Sequence variants of a minibinder against a Paenibacillus DeoR/GlpR family regulator

The binder covers a surface formed by several loops and the adjoining helix ends of a DeoR/GlpR family DNA-binding transcription regulator from Paenibacillus. This surface presents aromatic and charged side chains alongside stretches of exposed backbone.

Target sequence: MPLLKEEIRAYKERVTSATKQKMLIAKAASAHIVDGDVCFMDVSTTIQLLCGQLDKNLTVYTHSLDNAEALSAKSEININLLGGKFNHENRFFYDYDTAMQLNDVFFDKAFLGAAAIMEDGVYFANRDDALVKKLVSGRAREVFLLADFKKFNLTSPFKGLNFSEIDILITNQDAPKHSLLMLQDSGVEVIKVLEEE

Starting binder, 77 residues: VSPLFRNPDNPKAKAVRANLTRLARALALDYSTARARGSKGTPRLFDKFEHWLDIARNDFGFTDEELDEFRALARSQ

In the starting complex, binder helix 1 lies against target Phe106, Phe107, Asp108 and Arg141. Helix 2 also meets target Phe106, crosses the segment from Gly138 to Arg141, and reaches Asp167 and Gly187. All structures here are predictions, and every binding outcome is inferred from them without measurement. Each variant is compared with the parent sequence, meaning the best design up to that point. Mutations are always in the binder.

(1) Arg44Met is predicted to weaken binding greatly. Arg44, in helix 2, forms a salt bridge with target Asp167 and hydrogen bonds to the target backbone at Ser164, Ile166 and Gly187. Methionine is long but can supply neither interaction, which probably explains why the variant has no reliably modelled binding mode. Arg44 is retained.

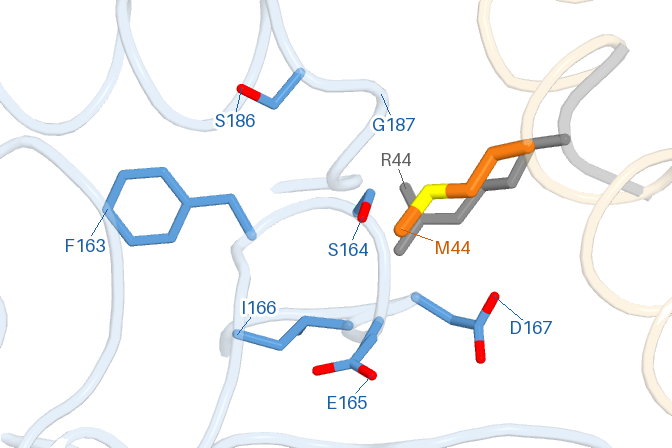
Arg44Met, with the old side chain in gray, the new one in orange, and target residues including Ser164, Ile166, Asp167 and Gly187 in blue. Only one of the repeated predictions is pictured each time, with dashes for its possible hydrogen bonds; a bond that most other predictions lack is treated as absent in the text.

(2) Leu20Phe ranks higher and becomes the parent sequence. Both side chains rest against target Phe106 from helix 1, and an aromatic ring may cover that residue more fully. The gain comes despite binder Phe5 losing contact with target Asp104.

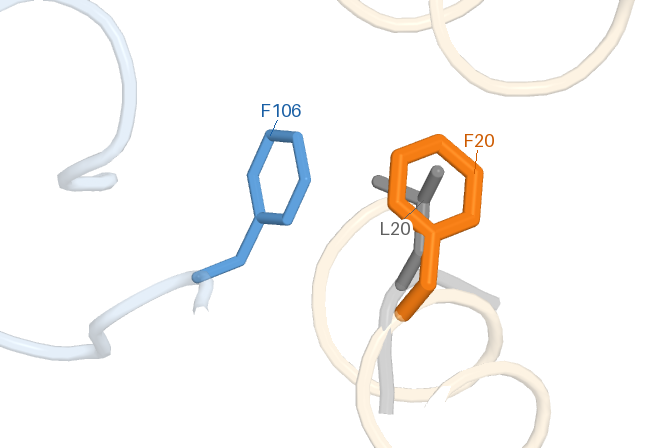
Leu20Phe beside target Phe106.

(3) With Trp52Phe, predicted binding is much weaker. Trp52, in helix 2, lies against target Phe106, Arg139, Ala140 and Arg141 and hydrogen bonds to the Gly138 backbone. Phenylalanine loses that bond and the Arg141 contact, and binder Lys48 loses a bond to the target Ala140 backbone. Binder His51 now bonds to target Gly138, but apparently cannot make up for the smaller ring. Trp52 stays.

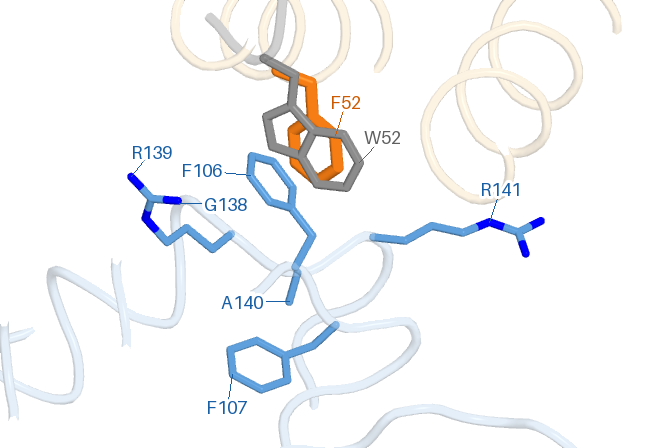
Trp52Phe with target Phe106, Phe107 and Gly138 to Arg141.

(4) Gly41Ala is predicted to improve binding and is carried forward. Glycine makes no persistent contact from the start of helix 2, whereas alanine grazes target Gly187. Binder Lys40 gains a salt bridge with target Asp185, and binder Arg44 settles against target Asp167 while losing its bond to the Ser164 backbone. Alanine favors helices more than glycine does, so it may steady this end of the interface.

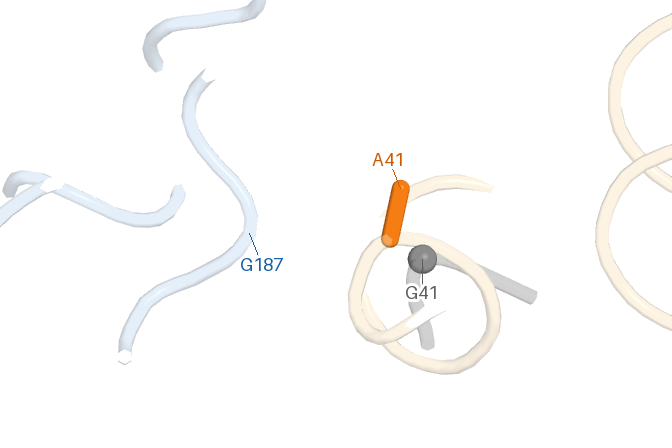
Gly41Ala beside target Gly187.

(5) The predicted effect of Phe20Asn is strongly negative, and the parent is unchanged. The small polar amide only brushes target Asp104 and Phe106, suggesting that position 20 needs a substantial nonpolar face. Binder Leu23 and Leu27 gain contacts, but the Lys40 salt bridge and the Trp52 hydrogen bond disappear.

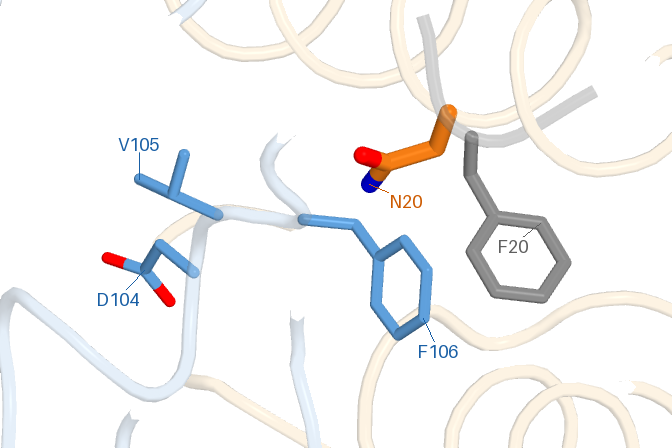
Phe20Asn with target Asp104, Val105 and Phe106.

(6) Leu45Asn ranks far lower and is set aside. Leu45, in helix 2, has only marginal contact with target Asp167, yet the variant cannot be placed on the target with confidence. The contacts do not explain this, although leucine may support the binder's own fold.

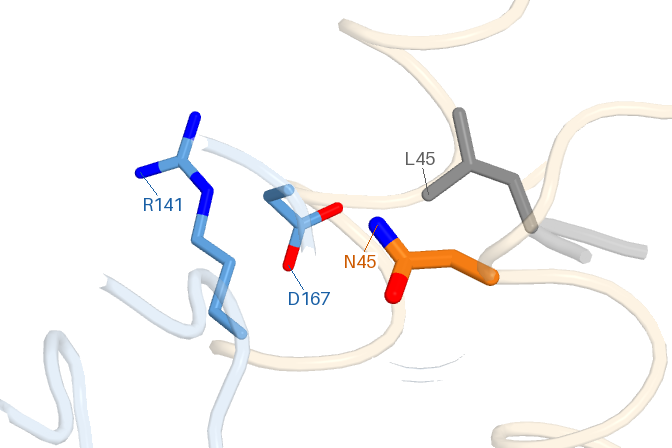
Leu45Asn superimposed on the parent's pose, with target Arg141 and Asp167.

(7) Ala41Tyr is predicted to impair binding. Tyrosine lies against target Gly187 and reaches Glu189, but binder Lys40 loses its salt bridge to target Asp185, and binder Arg44 its packing against target Ser164. The ring may gain its contacts at its neighbors' expense. Ala41 is kept.

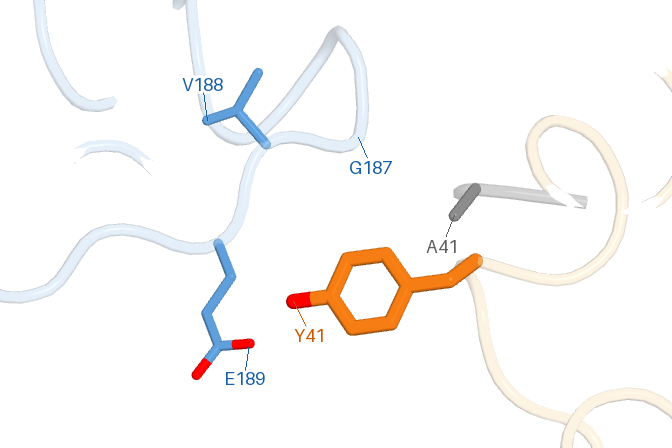
Ala41Tyr with target Gly187, Val188 and Glu189.

(8) Phe20Tyr leaves predicted binding essentially unchanged. Tyrosine meets target Phe106 as phenylalanine does, and binder Lys40 loses only its packing against target Asp185. The ring appears to be what matters, with little added by the hydroxyl. Phe20 remains.

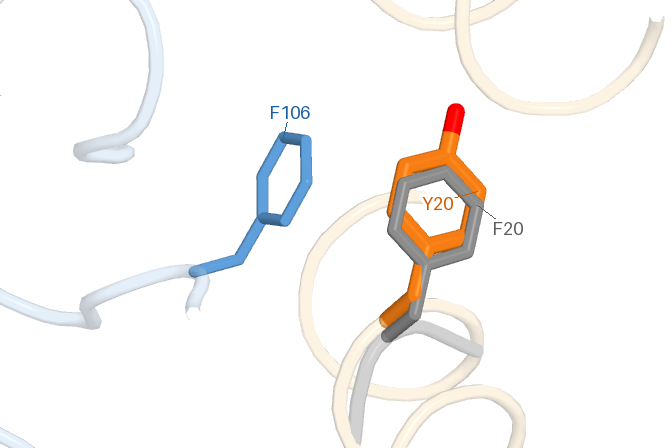
Phe20Tyr beside target Phe106.

(9) Trp52Tyr is predicted to weaken binding sharply and is not adopted. Tyrosine keeps contact with target Phe106 and hydrogen bonds to the backbone of Arg139 and Ala140 instead of Gly138, but it no longer packs along Arg139 to Arg141. The new bonds seem a poor exchange for the broad indole surface.

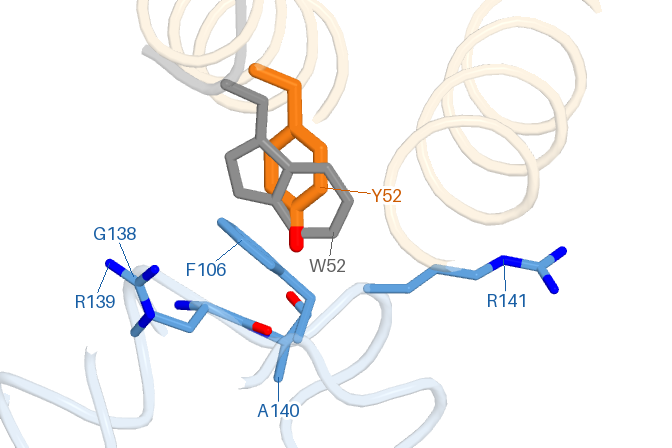
Trp52Tyr with target Phe106 and Gly138 to Arg141.

(10) For Ala26Leu/Leu27Val, the predicted effect is positive, and both mutations enter the parent sequence. In helix 1, Leu26 keeps alanine's contact with target Arg141, and Val27 joins it where Leu27 had no steady contact. Binder Ala41 and Arg44 now pack against target Gly187, His51 replaces Trp52 in bonding to target Gly138, and Lys48 loses a bond to target Ala140. Better nonpolar cover of the Arg141 side chain is a plausible cause, but neither mutation can be credited alone.

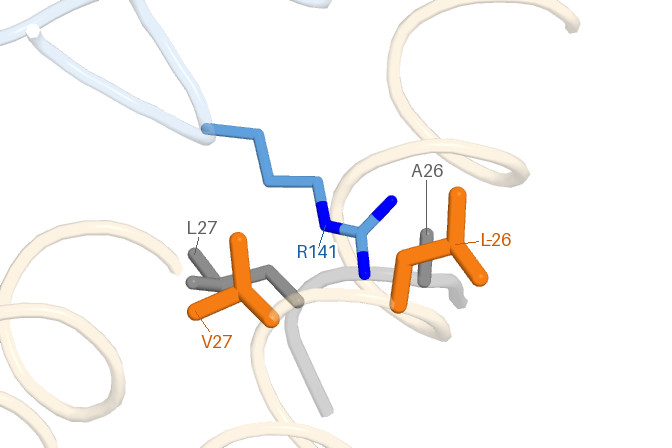
Ala26Leu/Leu27Val beside target Arg141.

(11) Trp52Tyr, made in this new parent, ranks lower. Tryptophan packs against target Phe106, Arg139 and Ala140, while tyrosine merely skims Gly138 to Arg141. Because Trp52 has no bond to target Gly138 in this parent, the result points to its size and shape as important. Tryptophan is again retained.

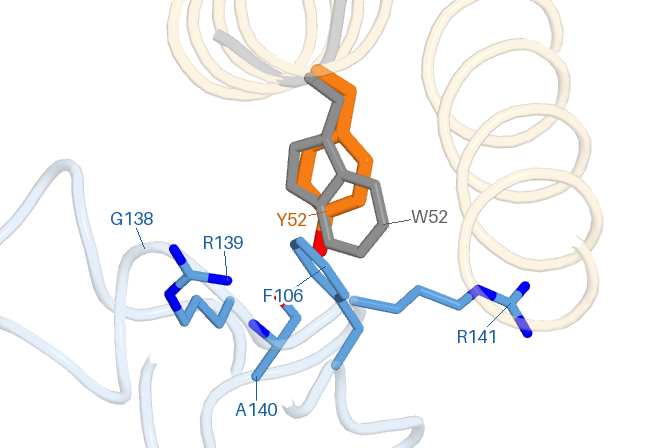
Trp52Tyr near target Phe106, Gly138, Arg139, Ala140 and Arg141.

(12) Asn19Leu is predicted to impair binding severely. Asn19, in helix 1, hydrogen bonds to the backbone of target Phe106. Leucine is similar in size but cannot make this bond, and no dependable complex emerges. The amide probably helps position the helix on the target loop, and it is kept.

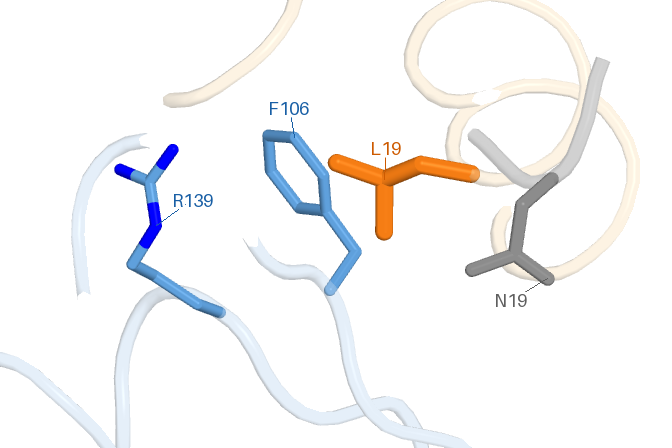
Asn19Leu superimposed on the parent's pose, with target Phe106 and Arg139.

(13) The predicted effect of Arg44Lys is about neutral, so arginine stays. Lysine preserves the salt bridge to target Asp167 and the bond to the Gly187 backbone, and also bonds to the Ile166 backbone. Taken with Arg44Met, this suggests that the site needs a positively charged hydrogen bond donor and accepts either of these.

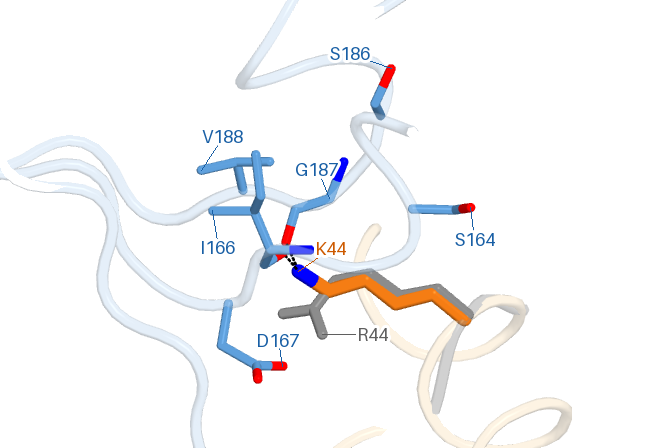
Arg44Lys with target Ser164, Ile166, Asp167 and Gly187.

(14) Val1Phe ranks about level with the parent and is not carried forward. The N-terminal valine lightly touches target Asn103 and Arg139, and phenylalanine finds no lasting partner. Binder Arg44 loses its packing against target Gly187 without evident cost. The terminal side chain appears to contribute little.

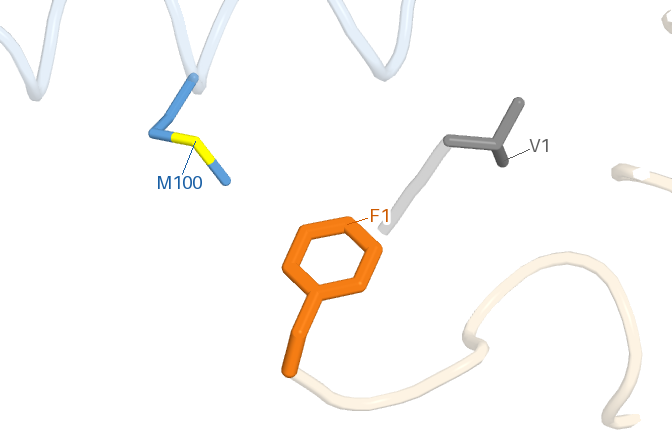
Val1Phe near target Met100, with the parent binder superimposed on the variant's pose.

(15) With Asp30Thr, predicted binding is weaker. Asp30, in helix 1, forms a salt bridge with target Arg141, whereas neutral threonine makes no stable contact. Binder Leu23 gains contact with that arginine, but this apparently does not replace the charge pair. Asp30 is retained.

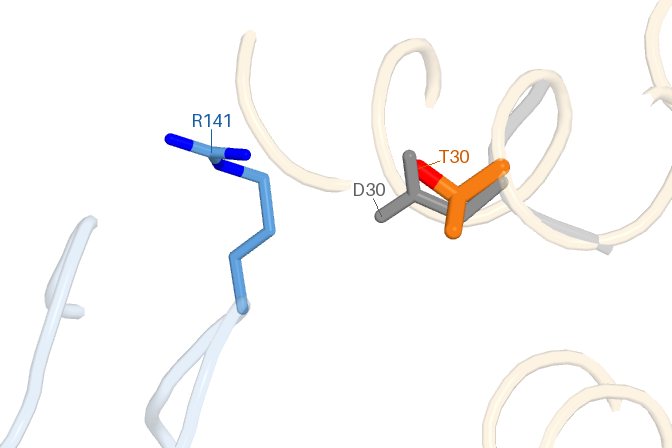
Asp30Thr beside target Arg141.

(16) Ala41Tyr, now alongside Leu26 and Val27, has no clear effect on predicted binding. As in variant 7, tyrosine contacts target Gly187 and Glu189, while the Lys40 salt bridge and the packing of Arg44 against target Ser164 are lost. Here binder Lys48 gains packing against target Arg141, which may offset those losses. The parent keeps alanine.

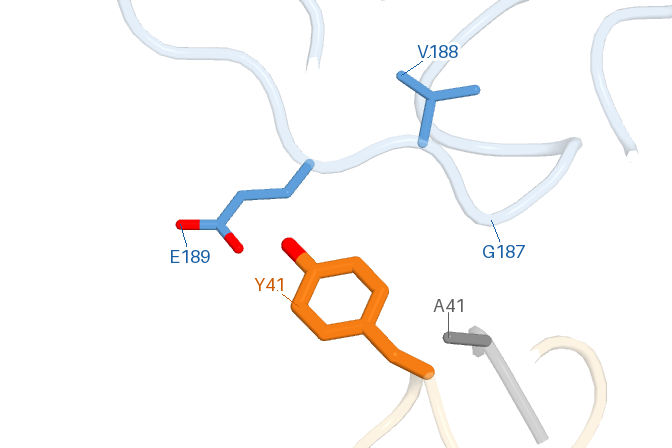
Ala41Tyr near target Gly187 to Glu189.

(17) Lys48Ile ranks far lower and is discarded. Lys48, in helix 2, links two parts of the target by hydrogen bonding to the Arg141 backbone and pairing with Asp167. Isoleucine can do neither, which likely accounts for the lack of a confidently placed binder.

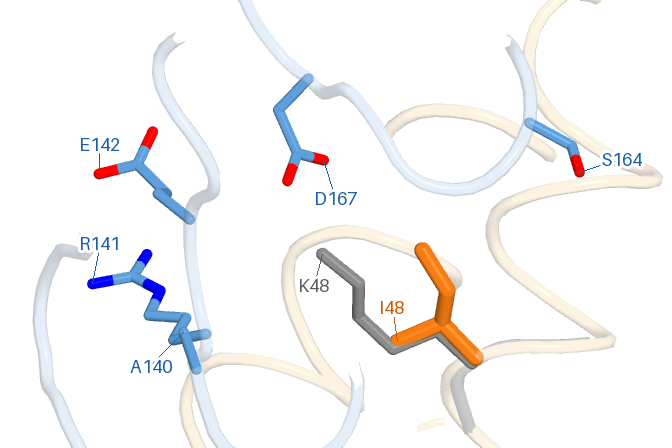
Lys48Ile superimposed on the parent's pose, with target Ala140, Arg141, Glu142, Ser164 and Asp167.

The best design overall is variant 10, which carries Leu20Phe/Ala26Leu/Leu27Val/Gly41Ala. Its predicted binding is far stronger than that of the starting sequence, and its interface is modelled with confidence.

Final binder: VSPLFRNPDNPKAKAVRANFTRLARLVALDYSTARARGSKATPRLFDKFEHWLDIARNDFGFTDEELDEFRALARSQ

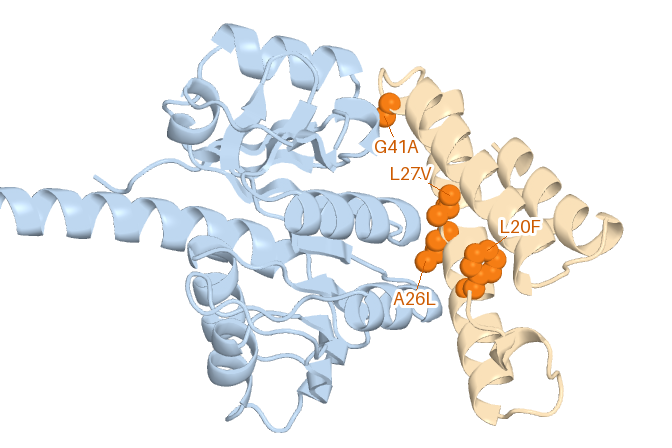
The final complex, with the target in pale blue, the binder in pale orange, and side chains that differ from the start as orange spheres.

The predictions favor a binder that surrounds target Phe106 with nonpolar side chains and makes polar bonds to the nearby backbone. This calls for phenylalanine or tyrosine at binder position 20, tryptophan at 52 and a hydrogen bonding amide at 19, with Leu23, Ile55 and Phe60 completing the modelled patch. Target Arg141 is best served by aliphatic residues, here the Leu26/Val27 pair, together with an acid at 30. Target Asp167 and the surrounding backbone call for long, positively charged side chains: arginine or lysine at 44, and lysine at 48. Alanine is favored over glycine at 41, where tyrosine offers no gain. The predictions argue against nonpolar replacements at 19, 44 and 48, asparagine at 20 or 45, smaller rings at 52, and loss of the charge at 30.